Designing a minibinder against a grass t-SNARE domain protein

The target was a t-SNARE coiled-coil homology domain-containing protein from the grass family, Poaceae. SNARE proteins are best known for assembling into helical bundles that drive membrane fusion.

Target sequence: MSVSMYKKQNSMGTPVHRTNPFDSDSDSEVPSKPSRAQSVPVKCTDQSVQELEDYAITKARETTHKVNDCVRAAEAIREDATQTLQTLHRQGEQIMRSHHLAADIEQDLTVSEKLLGSLGGLFSKAWRPKRNQQIKGPVSENSFSVRTANHMEQRWRLGIAPTQQNSPSSVQTAPATAMGKIQAEKEKQDDALSDLSNTLGQLKEMAVDMGTEIDRQNKALVPFSEDVDELNFRLKGANQRGRRLLGK

The starting design was a 71-residue minibinder with two helices: SSERRREIEEEAREVVRELLKNANRLAQLQAEVFPDSDEFLDAIRQNRRLRRNLNRFARRMGEAFDSFDDI

Structure prediction before any mutation:
């Protein structure tokens, strides 16, 4: 007698030791069904139908929760991307201001180099910086001004215009039938998917805007970095010349 | 509908990919432009939060769309 087998069958209830000769269990299927236990219910009694309905309702509600979580996560990304995009535009303005400052420094340095050259005397002849490359200065103001104005208009679309996610989910009365409950959950899921699709459209536009501005700033950084490097080289030369003229 | 759900899932993957790409490019740009300022450090933290939230969203999308298939 398999005590463990009897324990597994306790849920069946009645004492069933009548099938003790297991020689009839050779290899054929004992139960009226193959295998199964099956996570799949076999036949519809009223209780089996209710169990299927309850499972379907539970799965529909779980899916609704997961889609709603996706919507909230997408909204959090929109918030973060908006802040990042604002920071990115401020960086572009800082780059342009710093490049204009470099151009002002270059102008002052040119005056100083002329003075150091004229103080050179016989010995240094016409001292000139070892490399006297005029800096190019910032790229056209127009390209930054146009981008800044367009970014202001795009910002009202992304940040100042409130999110347009005030589409109300309709207030829905809880339905009485299982099919009605499943249908109500599917409607919630479709509403959430619509919200998600709308937010994804906004995020796609933000991604384009970020990429465009990053491209602009990378392009602006090349001449800025070259001008700064040239200024640093010229400053070292002028400082060394000034020290020599003062006997230091 | 199943087709609309697949379209939204694919759009979400594309958006996540593009935003992650841009977040990585922005991190490189920020490191070149303004190292060692308090404002720059705040921008780095901001960008790290964005990347974490993008990864979380990608996981939640996968879980939700797998759940549609269970029905």
């Amino acid at each position: 007698m398999s005590v463990s087998m009897y324990k597994k069958q306790n849920s069946m209830g009645t004492p069933v030791h009548r099938t003790n000769p297991f020689d009839s269990d050779s290899d054929s299927e004992v139960p009226s069904k193959p295998s199964r236990a099956q996570s799949v219910p076999v036949k519809c009694t009223d209780q089996s139908v209710q169990e299927l309905e309850d499972y379907a309702i539970t799965k529909a509600r779980e899916t609704t929760h997961k889609v709603n979580d996706c919507v909230r996560a997408a909204e959090a990304i929109r918030e973060d991307a908006t802040q990042t995009l604002q920071t990115l535009h401020r960086q572009g303005e800082q780059i342009m201001r710093s490049h204009h400052l470099a151009a002002d420094i270059e102008q002052d340095l040119t005056v100083s180099e002329k003075l150091l050259g004229s103080l050179g005397g016989l010995f240094s002849k016409a001292w000139r910086p070892k490399r006297n490359q005029q800096i190019k200065g910032p790229v056209s103001e127009n390209s930054f001004s146009v981008r800044t104005a367009n970014h202001m208009e795009q910002r009202w679309r992304l940040g100042i215009a409130p999110t347009q996610q005030n589409s109300p989910s309709s207030v829905q009365t809880a339905p009485a039938t299982a099919m009605g409950k499943i249908q109500a959950e599917k409607e919630k899921q479709d509403d959430a998917l619509s919200d998600l699709s709308n937010t994804l459209g906004q995020l796609k536009e933000m991604a384009v805007d970020m990429g465009t501005e990053i491209d602009r700033q990378n392009k602006a950084l090349v001449p800025f970095s070259e001008d700064v490097d040239e200024l640093n080289f010229r400053l070292k030369g002028a400082n060394q010349r000034g020290r020599r003229l003062l006997g230091k | 509908s199943s087709e609309r759900r697949r379209e939204i899932e694919e759009e979400a993957r594309e958006v996540v990919r593009e935003l992650l790409k841009n977040a990585n490019r922005l991190a490189q740009l920020q490191a070149e432009v303004f190292p060692d300022s308090d404002e720059f450090l705040d921008a780095i933290r901001q960008n790290r939060r964005l990347r974490r939230n993008l990864n979380r969203f990608a996981r939640r999308m996968g879980e939700a769309f797998d759940s549609f298939d269970d029905i």

The site lay along two helical stretches of the target, roughly K59 to Q94 and K186 to L221, which mixed hydrophobic side chains with polar and charged ones. The binder's first helix ran mainly along the later stretch, and its second helix mainly along the earlier one. A script chose the edits, and each variant was built on, and compared with, the best design so far, called the template. All structures and outcomes here were computed predictions, and none was measured.

With N22→H + R25→K + L29→F + L50→F, the binder was predicted to rank below the template. On the first helix, H22 kept the hydrogen bond to the backbone of target A207, but K25 lost the salt bridge that arginine had made with D215, and F29 traded Q217 for I95. On the second helix, F50 reached beyond target D80 to I77, A81, T84 and M210. The lost salt bridge may have outweighed the added packing, though the four edits could not be judged separately.

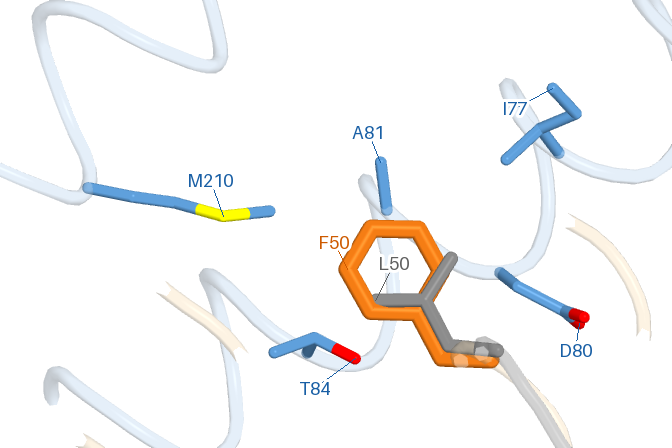
Binder L50→F beside target I77, D80, A81, T84 and M210, with the old side chain in gray, the new one in orange and target residues in blue. Each close-up shows one of several predicted models, with close polar atoms joined by dashes; some don't hold up in repeat predictions, and the text doesn't count them.

Incorporating L29→T + E32→Q + R60→Y + F68→S was expected to reduce affinity. Near the binder's C-terminus, F68 had rested against target T63, V67, Q189 and L193, and the small, polar serine held none of them. Y60 lay against target D69, C70 and A73 but gave up arginine's salt bridge to D69. T29 exchanged packing on Q217 and L221 for a hydrogen bond to N218, while position 32 stayed peripheral. Losing nonpolar contact at both ends of the site was a plausible cause.

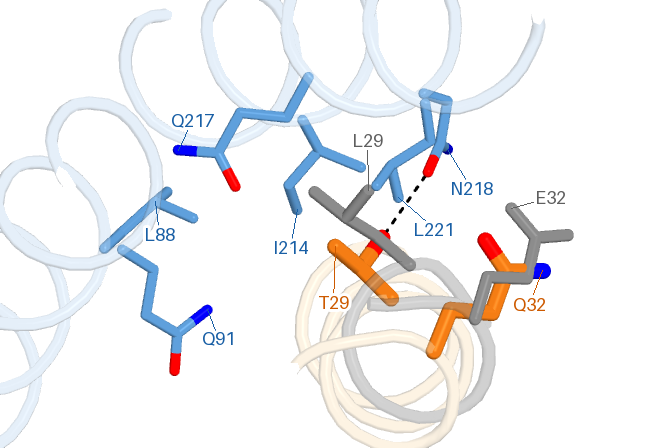
Binder L29→T + E32→Q near target L88, Q91, I214, Q217, N218 and L221.

Following A12→L + L19→Y + L54→W + F57→V, predicted binding was sharply reduced. The variant could not be placed reliably on the target, so only the old contacts offered clues. Binder A12 had sat against target L200, L19 against L203 and A207, and L54 against I77, and all three became larger. Meanwhile F57, which had spanned target C70, A73, A74, I77, L196 and L200, became smaller. The hydrophobic core may have been crowded in some places and hollowed out in another.

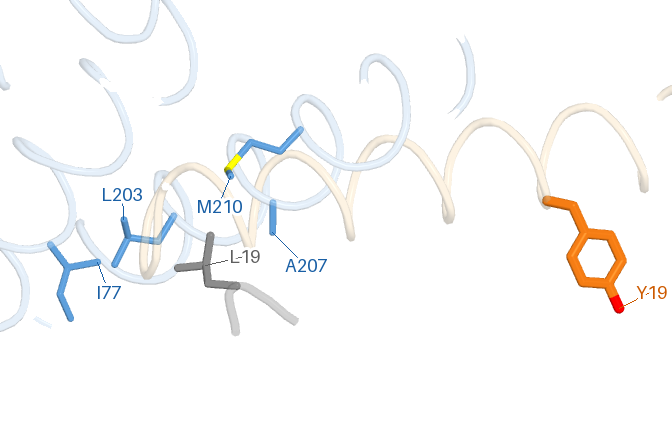
Binder L19→Y, laid onto the template's pose, with target I77, L203, A207 and M210.

I8→L + Q30→H + L54→F + S67→L, applied to the template, yielded a much looser binder in the prediction. Again no dependable complex emerged. Binder I8 had fitted against target L193, L196 and S197, L54 had met I77, S67 had hydrogen-bonded to T63, and Q30 had only grazed Q91. Leucine branches differently from isoleucine and cannot replace serine's hydroxyl, but the old contacts did not single out a cause.

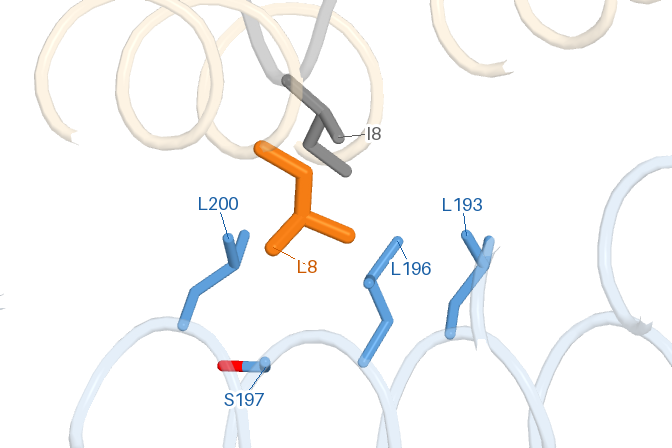
Binder I8→L with target L193, L196, S197 and L200.

For the modelled complex, R25→H + Q30→N + Q46→R + F57→H was a strongly affinity-reducing change. Its binding geometry was uncertain. The edits replaced the binder residues that had formed the salt bridge to target D215 and a hydrogen bond to T87, and put a smaller, polar ring at position 57. Histidine would probably be a poor partner for the nonpolar I77, L196 and L200.

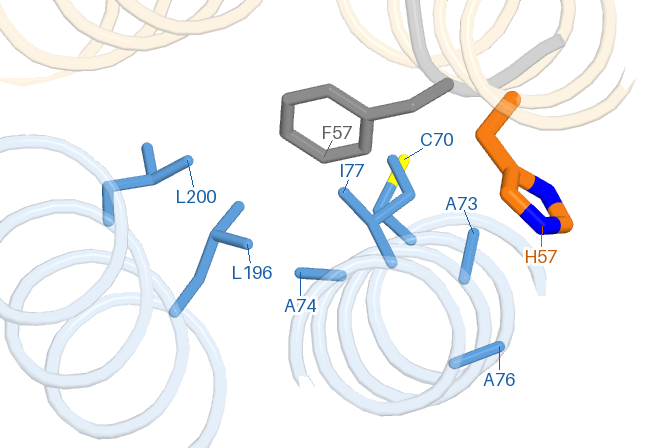
Binder F57→H among target C70, A73, A74, A76, I77, L196 and L200.

With L26→F + F57→L, the binder likely ranked far below the template. It too lacked a trustworthy placement. Binder L26 had only brushed target T84, L88, Q91 and I214, whereas F57 had tied both target helices together. Valine, histidine and leucine at 57 had now each accompanied a steep drop, suggesting that a large nonpolar ring was needed there, although none was tested alone.

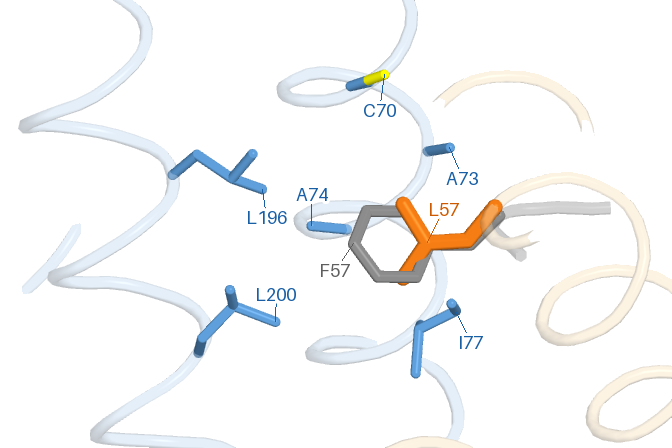
Binder F57→L among target C70, A73, A74, I77, L196 and L200.

Incorporating A43→M + L54→F was predicted to lower affinity. The longer M43 made firmer contact with target T87, but F54, despite its size, barely reached the I77 that leucine had packed against. Binder V15 and F57 also lost contact with target L200, and M61 with L196. The added bulk may have nudged the helices out of their close fit, consistent with the earlier poor showing of variants with aromatic residues at 54.

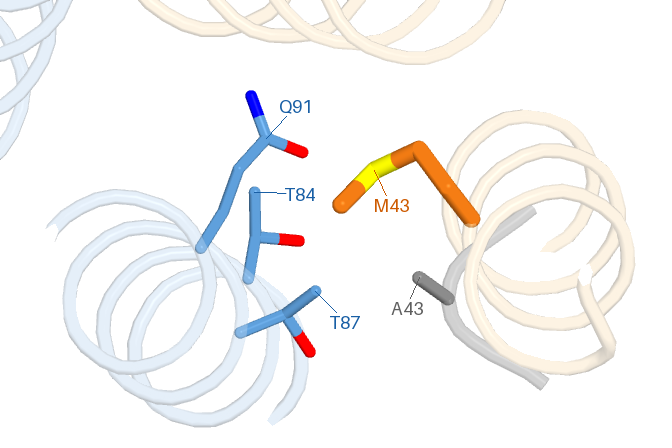
Binder A43→M near target T84, T87 and Q91.

Following E18→G + Q46→H + A64→E + D70→E, computed binding fell steeply. No reliable arrangement of the two chains was found. Binder E18 and D70 had been marginal to the interface, but Q46 had hydrogen-bonded to target T87, and A64 had tucked against K66 and V67. Glutamate may have been too large for that spot despite the nearby lysine, and glycine at 18 could have weakened the first helix.

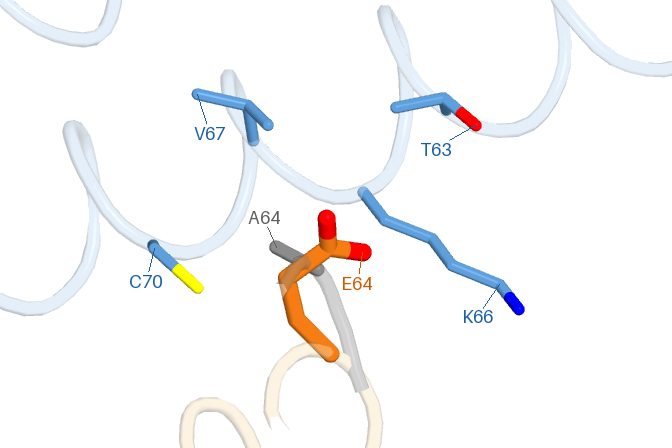
Binder A64→E with target T63, K66, V67 and C70.

E11→L + L19→F, applied to the template, yielded a much tighter predicted binder. L11 lay against target L200 as the glutamate had, now offering a fully nonpolar side chain. F19 kept leucine's contacts with target L203 and A207 and extended to M206, M210 and, on the other helix, A81. The ring appeared to fill a hydrophobic space between the target helices, though the two edits shared the credit. The earlier tyrosine here had carried a hydroxyl and come with three other core edits, so it was no clean test of an aromatic ring. This variant became the template.

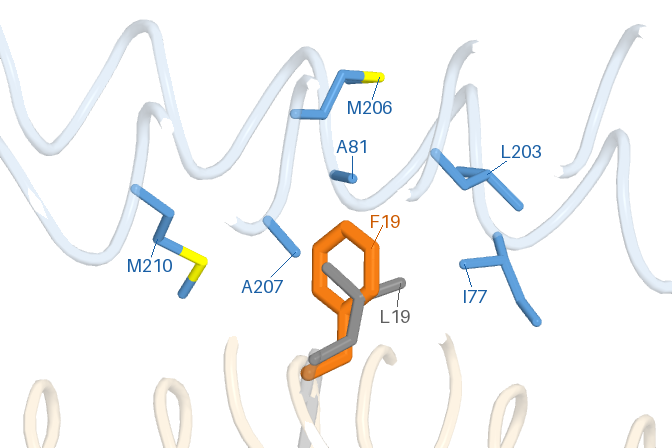
Binder L19→F with target I77, A81, L203, M206, A207 and M210.

In the modelled complex, L11→I + R25→N + E32→S + F34→M was an affinity-reducing change. I11 still met target L200, and position 32 remained at the fringe. The short, neutral N25, however, lost the salt bridge to target D215 and most of the contact with I214, while in the binder's loop M34 let go of Q91 and Q94. As with lysine and histidine before, the result suggested that arginine's reach and charge suited position 25.

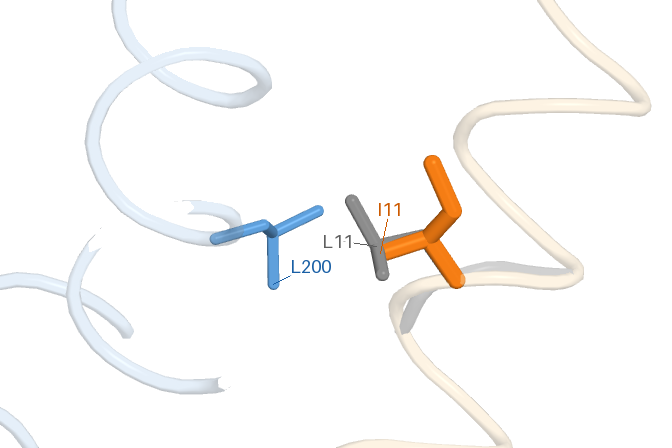
Binder L11→I beside target L200, with the template laid onto the variant's pose.

With L50→F + M61→I + S67→A + I71→Q, the binder was predicted to rank above the template. F50 added target A81 and M210 to its contact with D80, joining F19, which now also touched I77. At the binder's C-terminus, I71 had made no lasting contact in the template, whereas Q71 lay against target A60 and hydrogen-bonded to T63 and Q189. That may have made up for the hydrogen bond to T63 that A67 could not form. I61 kept target C70 but lost L196. L50→F had also appeared in the first variant, a reminder that a group's result is no verdict on each member. All four edits were carried into the new template.

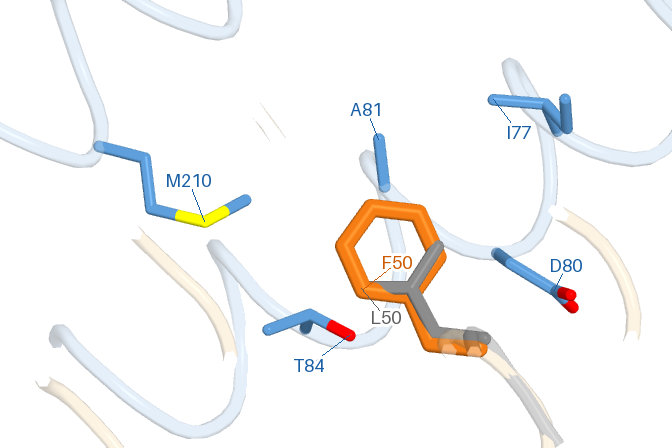
Binder L50→F with target I77, D80, A81, T84 and M210.

Incorporating F34→Y + L41→R was expected to leave affinity about the same. In this template neither binder position touched the target consistently, and neither did after editing. Added polarity was probably tolerated because it lay outside the interface. The template was kept.

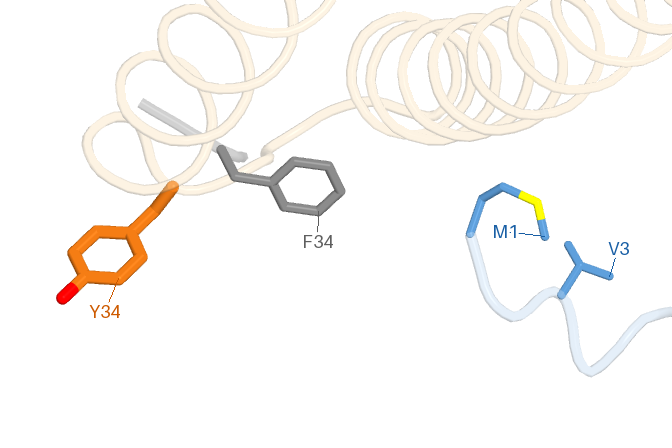
Binder F34→Y, shown with target M1 and V3.

Following F19→N + R48→F, predicted binding was greatly weakened. Binder position 48 made no stable contact with either side chain. F19 had been surrounded by target I77, A81, L203, M206, A207 and M210, while the small, polar N19 only skimmed L203 and A207. Emptying that hydrophobic space was the likeliest explanation.

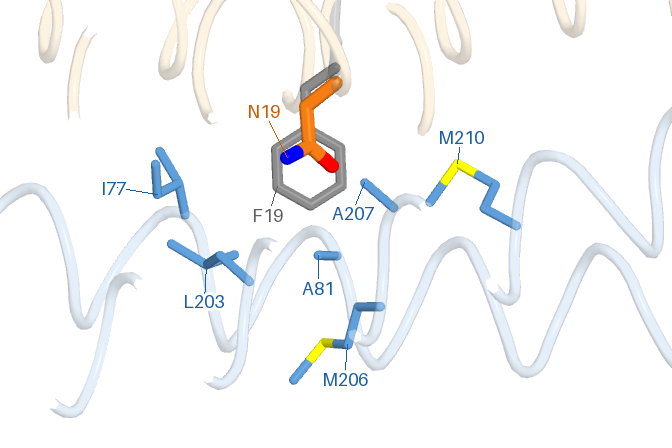
Binder F19→N with target I77, A81, L203, M206, A207 and M210.

P35→V + N53→V, applied to the template, gave a far looser binder in the prediction. Binder position 35, in the loop, stayed clear of the target. V53 gained packing against target A76 and I77 but gave up asparagine's hydrogen bond to D80. That bond may have mattered more than the new packing, or losing proline may have altered the turn between the binder's helices. The contacts alone did not account for so large a drop.

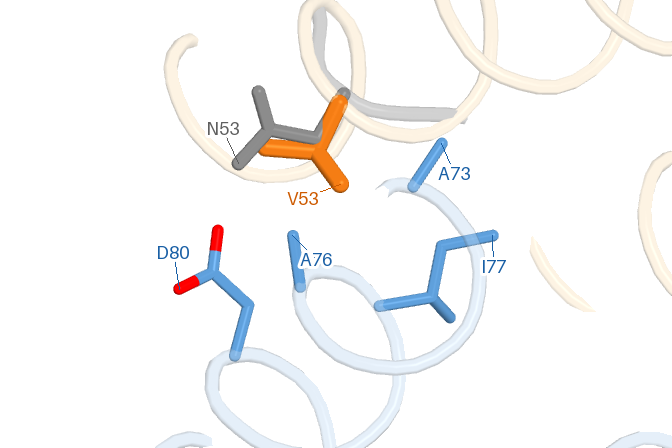
Binder N53→V near target A73, A76, I77 and D80.

For the computed complex, F19→R + R25→S + A43→H + R49→F was a strongly affinity-reducing change. The variant had no convincing bound position. Binder A43 and R49 had made only glancing contacts in the template, but arginine at 19 would bring a charge into a nonpolar pocket, and serine at 25 could not replace the salt bridge to target D215. Either could have contributed.

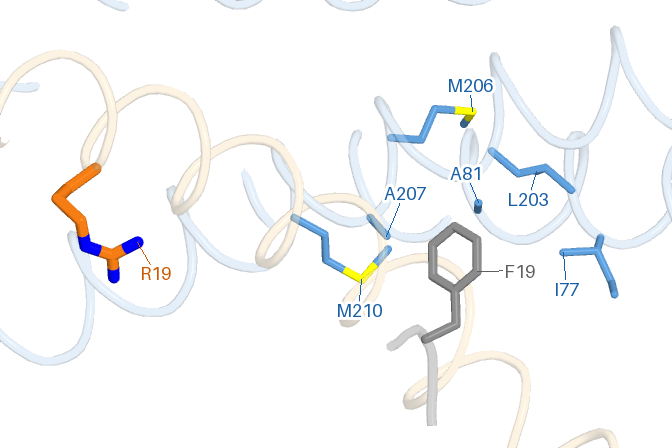
Binder F19→R, laid onto the template's pose, with target I77, A81, L203, M206, A207 and M210.

The best design overall carried E11→L + L19→F + L50→F + M61→I + S67→A + I71→Q. It was predicted to bind far better than the starting design, and its interface was modelled with confidence.

Final sequence: SSERRREIEELAREVVREFLKNANRLAQLQAEVFPDSDEFLDAIRQNRRFRRNLNRFARRIGEAFDAFDDQ

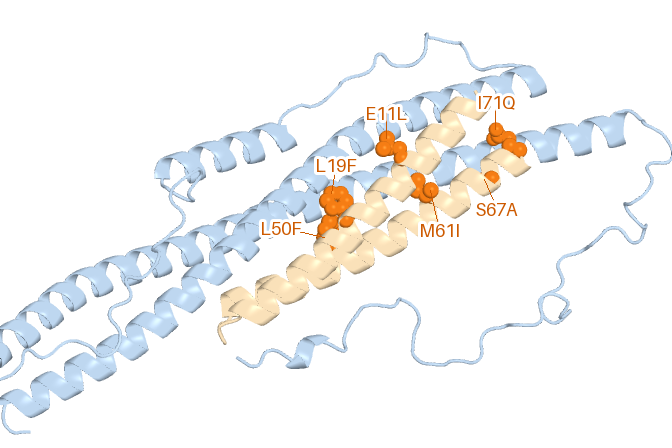
The final complex, with the target in pale blue, the binder in pale orange and the side chains that differ from the start as orange spheres.

The predictions favored a binder that laid nonpolar side chains along both target helices. Phenylalanines at binder positions 19, 50, 57 and 68 each bridged the two, with the strongest evidence for 19, against target I77, A81 and L203 to M210, and for 57, against C70 to I77, L196 and L200. Around them, the best design used aliphatic residues: I8, L11, A12 and V15 along target L193 to L203, L54 against I77, and a small A64 against K66 and V67.

At the polar margins, the predictions favored keeping binder R25 for target D215, N53 for D80 and Q46 for T87, with Q71 reaching T63 and Q189. They disfavored polar or charged residues at 19, smaller ones at 57 and 68, aromatic bulk at 54, and trading a salt bridge or hydrogen bond for extra packing. Because every variant combined several edits, these preferences remained inferences about individual positions.